# Designing a minibinder for a bacterial CoA-binding protein

The target is a bacterial CoA-binding protein.

Target sequence: MSDKRQRVVVVGASPNPERYSNRAMRMLLEHGHEAIPVHPAVAQIEGVPACKSLAEVSGPVDTATLYVSPIRSSAMQEELLKLKPQRVIFNPGAENPALRDALESADIKTIEACTLVMLRTKQF

Starting binder: QIDKDDDGDGLFGKPEFRPVFNLLDRFVDLVLAVGDKKSPRYKSIYRSYRRRLRKLLRKEVDDEEAERILRILFKFP

The two are predicted to dock like this:
């Protein structure tokens, strides 16, 4: 049984294959999802053109998975609210309670979890 | 400071956390092979790996942060 294909934004995706967020890009693509990397300086990651910010992401987003520090994700709060993903995942080390509360107040579901574990255990 | 704070991959993007990630991968392999979450073997693997992951995390973060991270890592069936 295959999960439904999702449109996923990877915030803080890395071009470095040793990075957790790069492995997330690769695993999302391997699982048949559309993975849109967001990185302020890199032109593409894993063959996918990167958006410099969330404001460059067009169309509906099922999941935004966060790999950035709380300071950086707090600065993205309005962009995340405008993007209106169906859910936001805070990966380990990216937890941001104030942002979580703001997103949930706007009826955006949040999960504190490891994206790679969710993919491997078919919880994504 | 772009590559330190803004290019952060959370804690697990840092090289010093690679052993944590590798051990987590092995945990997932083992519990998927066991399958039954109620079995004594699953519970034994879970308890053993949670303790080992905590020990590795404590090399880099304090007790409170390690426990917060562990709760996130083990949030799956």
């Amino acid at each position: 049984m295959s999960d439904k294909r999702q449109r996923v934004v990877v915030v803080g995706a890395s071009p470095n294959p040793e990075r957790y967020s790069n492995r997330a890009m690769r695993m999302l693509l391997e699982h048949g999802h559309e993975a849109i990397p967001v990185h302020p300086a890199v032109a593409q990651i894993e063959g996918v053109p990167a958006c410099k910010s969330l404001a460059e992401v067009s169309g509906p987003v099922d999941t935004a998975t966060l790999y950035v520090s709380p300071i950086r994700s707090s600065a993205m709060q309005e962009e995340l609210l405008k993007l209106k993903p169906q859910r936001v995942i805070f990966n380990p080390g990216a937890e941001n309670p104030a942002l979580r509360d703001a997103l949930e107040s706007a009826d955006i579901k949040t999960i504190e979890a490891c994206t790679l574990v969710m993919l491997r255990t078919k919880q994504f | 400071q772009i590559d330190k704070d803004d290019d952060g991959d959370g804690l697990f993007g840092k090289p010093e956390f690679r052993p944590v990630f590798n051990l987590l991968d092995r945990f997932v392999d083992l519990v998927l092979a066991v399958g039954d979450k109620k079995s004594p073997r699953y519970k034994s693997i879970y308890r053993s790996y949670r303790r080992r992951l905590r020990k590795l995390l404590r090399k880099e973060v304090d007790d409170e942060e390690a426990e917060r991270i562990l709760r996130i890592l083990f949030k799956f069936p």

All structures here are computed, and every effect on binding is judged from those predictions rather than measured.

## The binder's acidic loop

What does serine in place of Asp9 do? The binder's aspartate lies against target Arg19 and Tyr20 and hydrogen-bonds to the backbone of Tyr20 and Ser21. Predicted affinity is about the same, so the starting design remains the parent for the next round. Ser9 instead forms a backbone-to-backbone hydrogen bond with target Tyr67, which may offset the lost contacts.

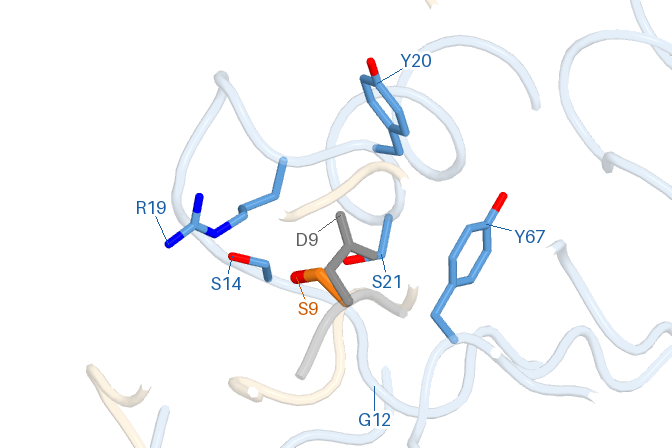
Serine in place of Asp9 near target Arg19, Tyr20, Ser21 and Tyr67, with the old side chain gray, the new one orange and target residues blue. Each close-up shows one of several predicted models, with close polar atoms joined by dashes; the discussion ignores those that don't recur across predictions.

How does glutamate in place of Asp6 fare? This loop residue forms a salt bridge with target Arg72. The substitution performs much like the parent in silico and is not kept. Glu6 only grazes target Arg19, while binder Leu11 gains a backbone hydrogen bond with target Pro92. The salt bridge appears replaceable.

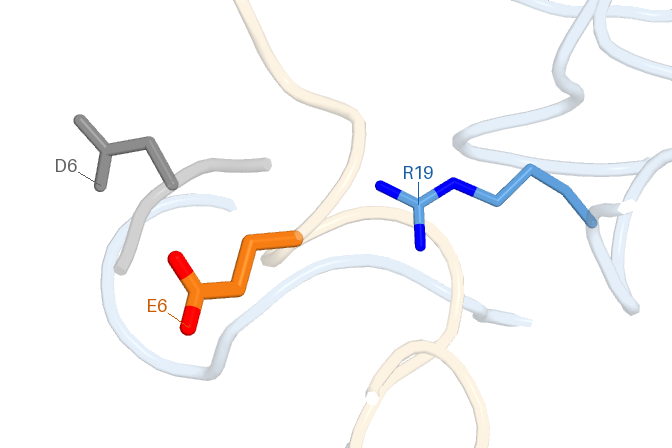
Glutamate in place of Asp6 near target Arg19, with the old binder overlaid on the new pose.

## Helix 3 and helix 1

What happens with threonine in place of Ile72? From the binder's helix 3, isoleucine rests against target Pro92, Glu95, Glu112 and Ala113. Predicted affinity rises, and this design becomes the parent. Thr72 keeps the same neighbors and now hydrogen-bonds to Glu95. Threonine is branched like isoleucine but carries a hydroxyl, which probably suits a patch lined partly with carboxylates.

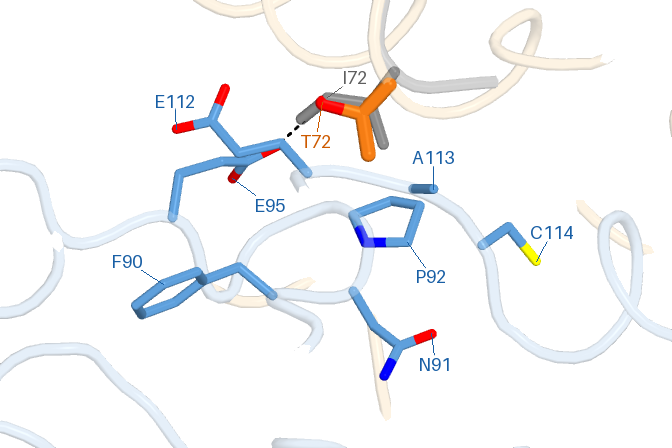
Threonine in place of Ile72 among target Pro92, Glu95, Glu112 and Ala113.

What is the effect of arginine in place of Leu24? This leucine in the binder's helix 1 makes a nonpolar contact with target Val117. Predicted affinity is far lower, and Leu24 stays. The complex cannot be modelled reliably, so there are no new contacts to interpret. A positive charge may be poorly accommodated beside a hydrophobic patch on a target helix that also carries Arg120.

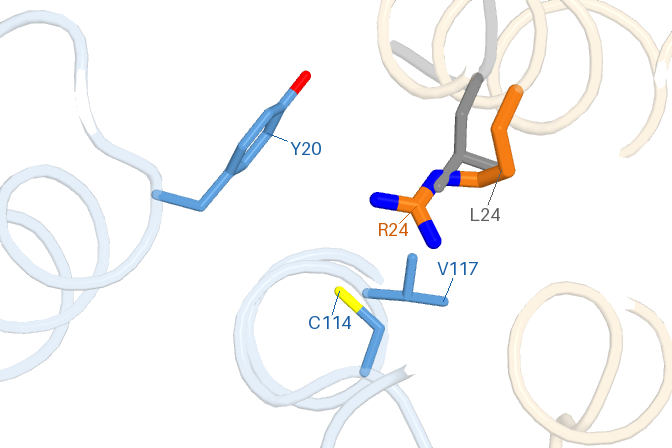
Arginine in place of Leu24 near target Tyr20, Cys114 and Val117.

What follows from glutamate in place of Phe21 together with valine in place of Asp25? In helix 1, Phe21 leans on target Tyr20, while Asp25 forms salt bridges with target Arg23 and Arg120 and a backbone hydrogen bond to Arg120. The pair underperforms in silico and is dropped.

The binder shifts, leaving Glu21 just brushing Glu18 and Tyr20, and Val25 against Arg23 with no charge to pair. Binder Leu24 moves from Val117 to Tyr20, and binder Asp7 gains a salt bridge with Arg19. Losing the aromatic contact, the charge pairing at position 25 or both could explain the result.

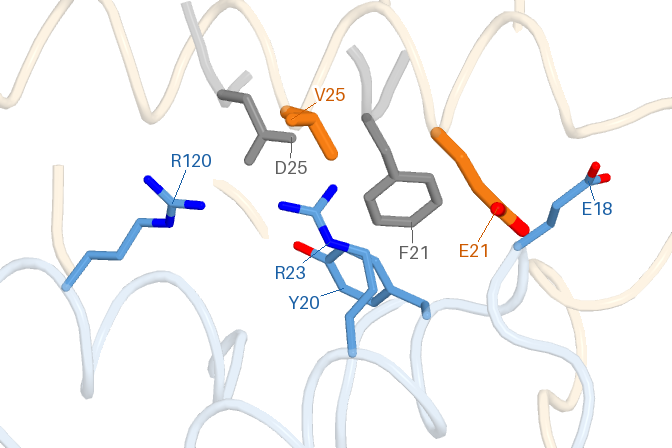
Glutamate in place of Phe21 and valine in place of Asp25 near target Glu18, Tyr20, Arg23 and Arg120.

What about leucine in place of Asp25, on its own? The parent's aspartate still bridges target Arg23 and Arg120. This substitution is predicted to impair binding and is discarded. No dependable binding arrangement emerges, but a hydrocarbon side chain is probably a poor partner for the arginines that the carboxylate engaged.

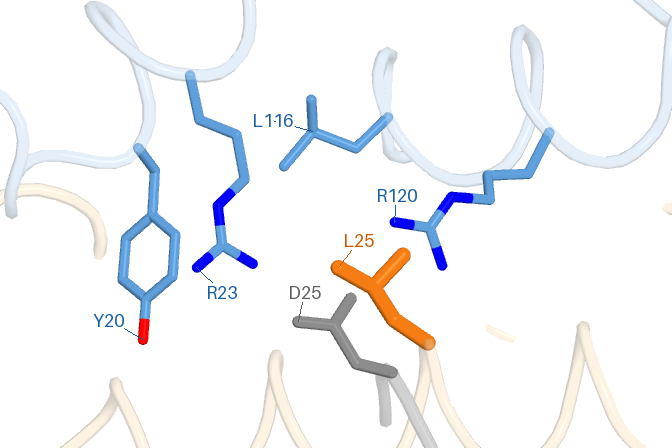
Leucine in place of Asp25 near target Tyr20, Arg23, Leu116 and Arg120.

## The acidic loop near target Pro40

How does threonine in place of Asp7 affect the complex? In the current parent, it is this loop aspartate that forms a salt bridge with target Arg72. The variant outperforms the parent in silico and replaces it. Thr7 settles against target Pro40. At the binder's other end, Phe76 gains contact with target Ala113 and Met118, and Pro77 trades Gln123 for Val117. The benefit may come from a reseating of the binder as much as from threonine's own contact.

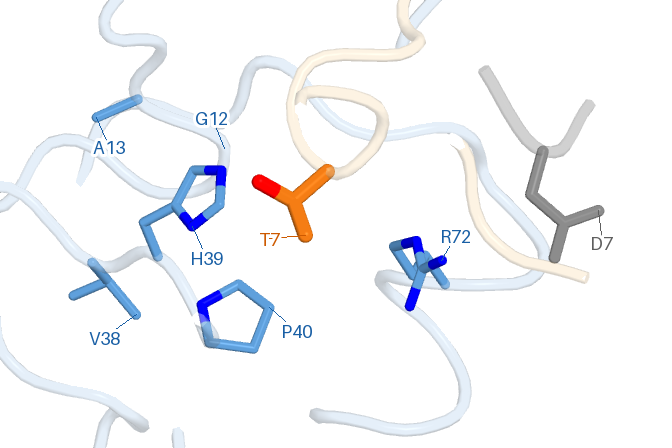
Threonine in place of Asp7 near target His39, Pro40 and Arg72, with the old binder overlaid on the new pose.

What does asparagine in place of Asp5 change? This loop residue only skims target Ser14, Pro15 and Asn16. Predicted affinity falls, so Asp5 is retained. Asn5 lightly touches target Pro40, while binder Phe76 loses Met118 and Pro77 loses Val117. The local contacts explain little, though removing the charge may alter how the binder sits.

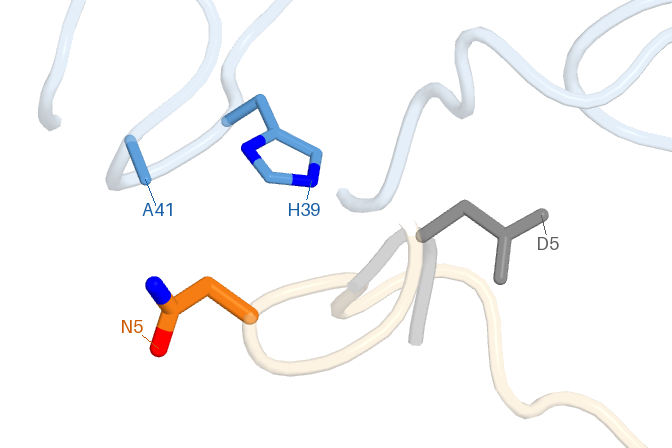
Asparagine in place of Asp5 near target His39 and Ala41, with the old binder overlaid on the new pose.

## The contacts at target Pro92 and Arg23

What comes of methionine in place of Leu73? This helix 3 leucine sits against target Pro92. Predicted affinity is higher, and Met73 is carried forward. The contact partner is unchanged, so the reason is uncertain. A flexible, unbranched, nonpolar side chain may fit the proline ring more closely.

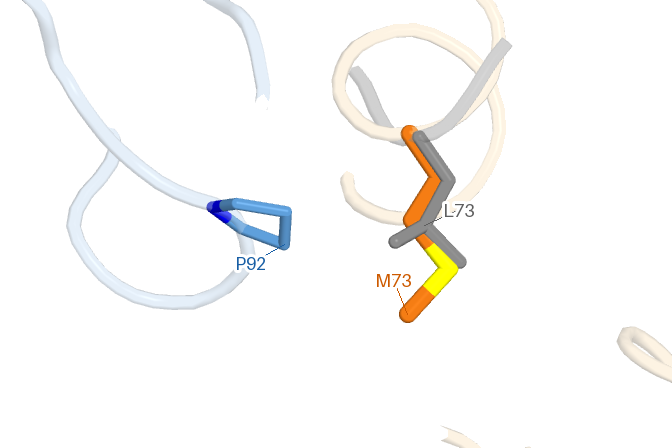
Methionine in place of Leu73 beside target Pro92.

How does the interface respond to glutamate in place of Asp25? The binder's aspartate makes salt bridges with target Arg23 and Arg120. The variant underperforms in silico, and the parent stands. Glu25 has only glancing contact with Tyr20, Arg23, Leu116 and Arg120. Since the charge is preserved, the position seems to need aspartate's shorter reach as well as its carboxylate.

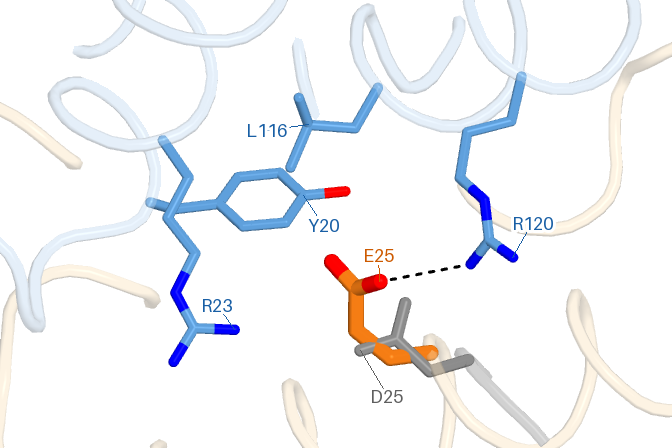
Glutamate in place of Asp25 near target Tyr20, Arg23, Leu116 and Arg120.

Where does glutamine in place of Met73 lead? The binder's methionine lies against target Pro92. Predicted affinity falls sharply, so Met73 stays. The prediction offers no trustworthy placement of the binder. Glutamine is similar in length to methionine but ends in a polar amide, which suggests that nonpolar character, shared by leucine and methionine, is what this contact needs.

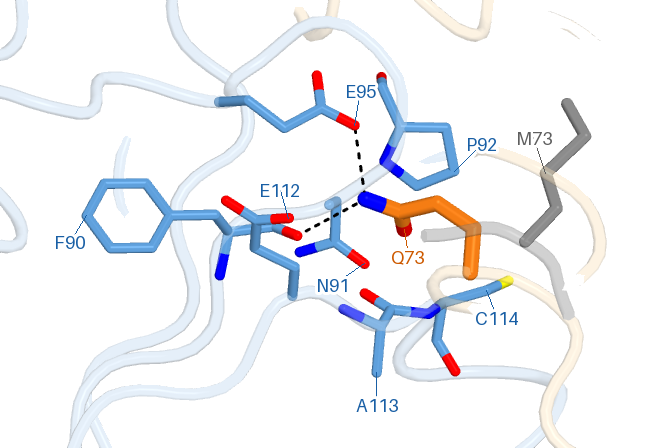
Glutamine in place of Met73 near target Asn91, Pro92, Glu95 and Ala113.

## The loops at either end of the binder

What results from glutamine in place of Phe12 along with leucine in place of Pro77? Phe12, in the binder's first loop, touches target Tyr20 and Pro92, and the terminal Pro77 touches target Val117. Together the substitutions are predicted to improve binding, and both enter the parent.

Gln12 hydrogen-bonds to the backbone of Tyr20 and lies against Tyr20 and Tyr67, while Leu77 keeps the Val117 contact. Helix 1 adjusts too: Asp25 gains a hydrogen bond to Tyr20 but loses its salt bridge with Arg120, Leu32 meets Arg120, and Leu24 leaves Val117. Either substitution, or this wider rearrangement, could account for the gain.

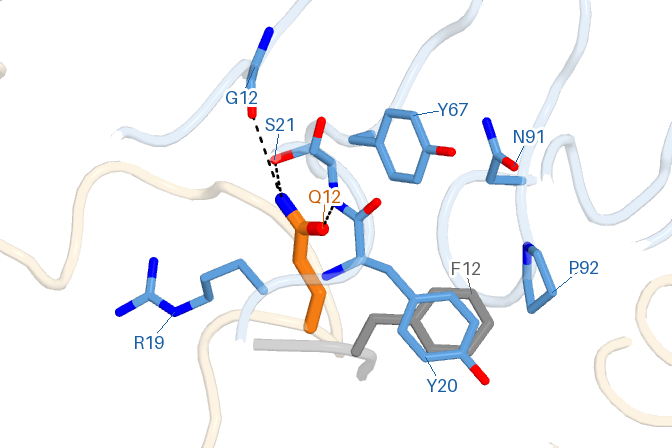
Glutamine in place of Phe12 near target Arg19, Tyr20, Tyr67 and Pro92.

What is the outcome with glutamate in place of Asp5? In this parent, the aspartate has no consistent contact with the target. Predicted affinity is essentially unchanged, and the substitution is not adopted. Glu5 also finds no stable partner. Set beside the asparagine round, this hints that negative charge matters more here than length, although the parents differ.

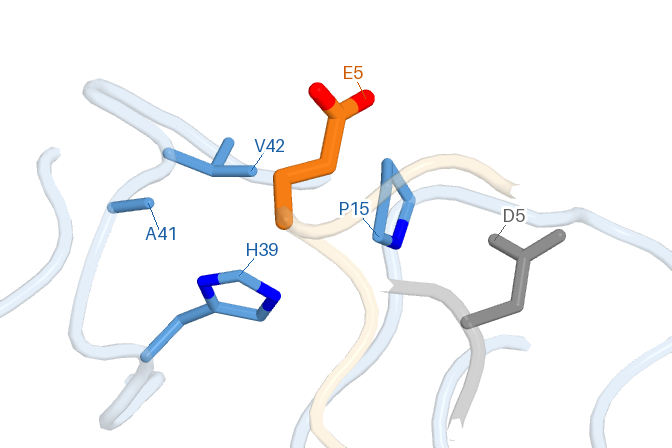
Glutamate in place of Asp5 near target Pro15, His39, Ala41 and Val42, with the old binder overlaid on the new pose.

How does the binder fare with asparagine in place of Phe76 and tryptophan in place of Leu77? In its tail, Phe76 nestles against target Ala113, Met118 and Gln123, and Leu77 against Val117. The pair is predicted to impair binding severely, and neither substitution is kept.

Asn76 touches Val117 and hydrogen-bonds to Gln123, Trp77 reaches Val117 and Thr121, and binder Asp6 gains a salt bridge with Arg19. These additions may not make up for losing the phenyl ring against Ala113 and Met118. Tryptophan's bulk could also be responsible, since the two were not tested separately.

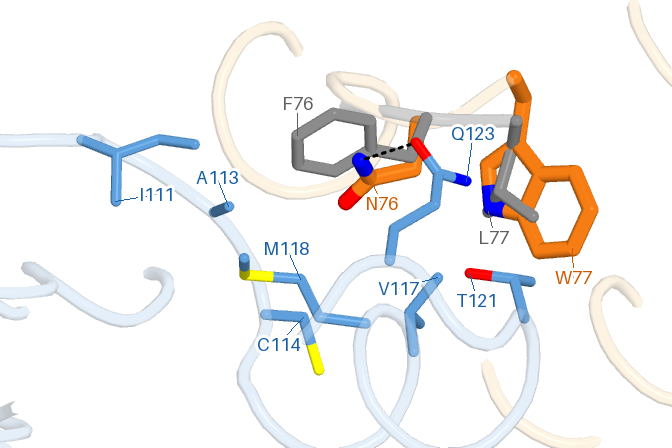
Asparagine in place of Phe76 and tryptophan in place of Leu77 near target Ala113, Val117, Met118, Thr121 and Gln123.

What does alanine in place of Gln12 do? The binder's glutamine hydrogen-bonds to the backbone of target Tyr20 and touches Tyr20 and Tyr67. The variant is about level with the parent in silico, and Gln12 remains. Ala12 keeps only the Tyr20 contact, while binder Asp9 loses a salt bridge with Arg19 and Asp25 no longer rests against Tyr20. Glutamine's hydrogen bond therefore seems dispensable, and the earlier gain may owe more to removing phenylalanine or adding Leu77.

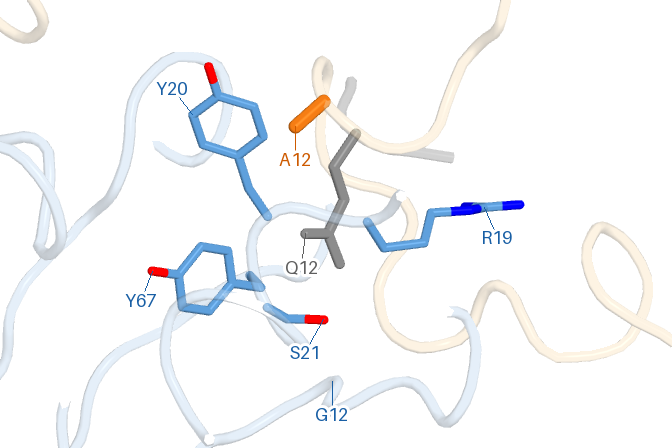
Alanine in place of Gln12 near target Arg19, Tyr20, Ser21 and Tyr67.

## Helix 1 beside target Tyr20

What happens with tyrosine in place of Leu24? By now this binder leucine makes only faint contact with target Tyr20. Predicted affinity rises, and the variant becomes the parent. Tyr24 lies against both Tyr20 and Cys114. Binder Gln12 gives up Tyr67 and gains a hydrogen bond to the Glu18 backbone, and binder Arg68 reaches Pro97. A large, uncharged ring probably fills space that leucine leaves open, without the charge that arginine brings.

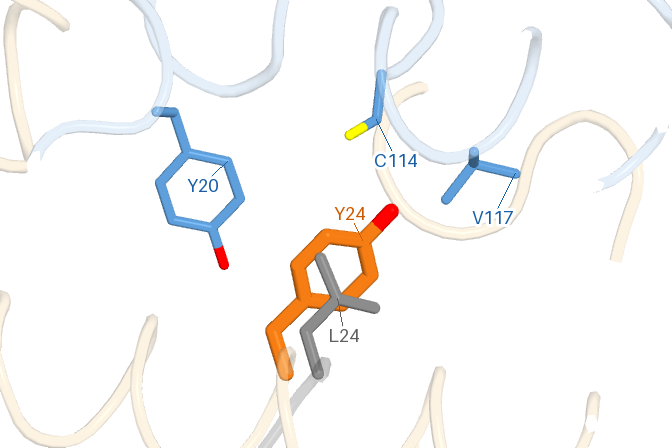
Tyrosine in place of Leu24 near target Tyr20, Cys114 and Val117.

## What this target wants from a binder

The best design carries Thr7, Gln12, Tyr24, Thr72, Met73 and Leu77. Its predicted affinity is far higher than that of the starting binder, and its interface is modelled with confidence.

Final binder: QIDKDDTGDGLQGKPEFRPVFNLYDRFVDLVLAVGDKKSPRYKSIYRSYRRRLRKLLRKEVDDEEAERILRTMFKFL

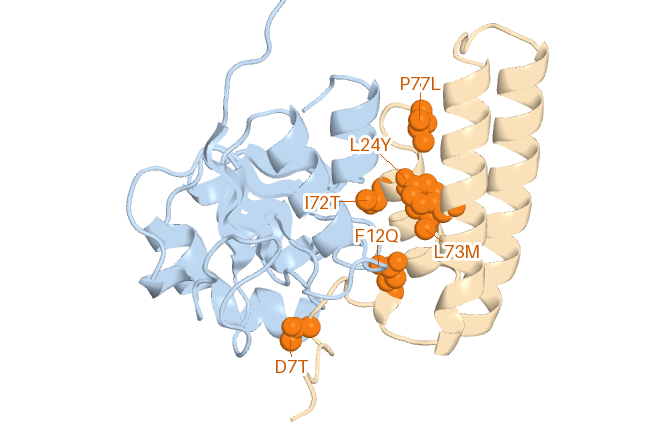
The whole final complex, with the target pale blue, the binder pale orange and side chains that differ from the start shown as orange spheres.

Around target Tyr20, the predictions favor an uncharged aromatic residue at binder position 24, reaching Cys114, and disfavor arginine there. Phe21 also meets Tyr20, though its contribution is not isolated. At position 25 they favor aspartate, which pairs with Arg23 and hydrogen-bonds to Tyr20, over leucine or even glutamate. Binder Asp29 supplies the final salt bridge to Arg120.

Around target Pro92, they favor threonine at position 72, offering a hydroxyl to Glu95, and a nonpolar side chain at position 73, with methionine ahead of leucine and glutamine best avoided. In the tail, they favor keeping Phe76 against Ala113 and Met118 and Leu77 against Val117, rather than combining asparagine and tryptophan there.

The binder's first loop is more forgiving, tolerating glutamate at position 6, serine at 9 and alanine at 12. Even there, the predictions favor threonine over aspartate at position 7 and an acidic side chain over asparagine at position 5.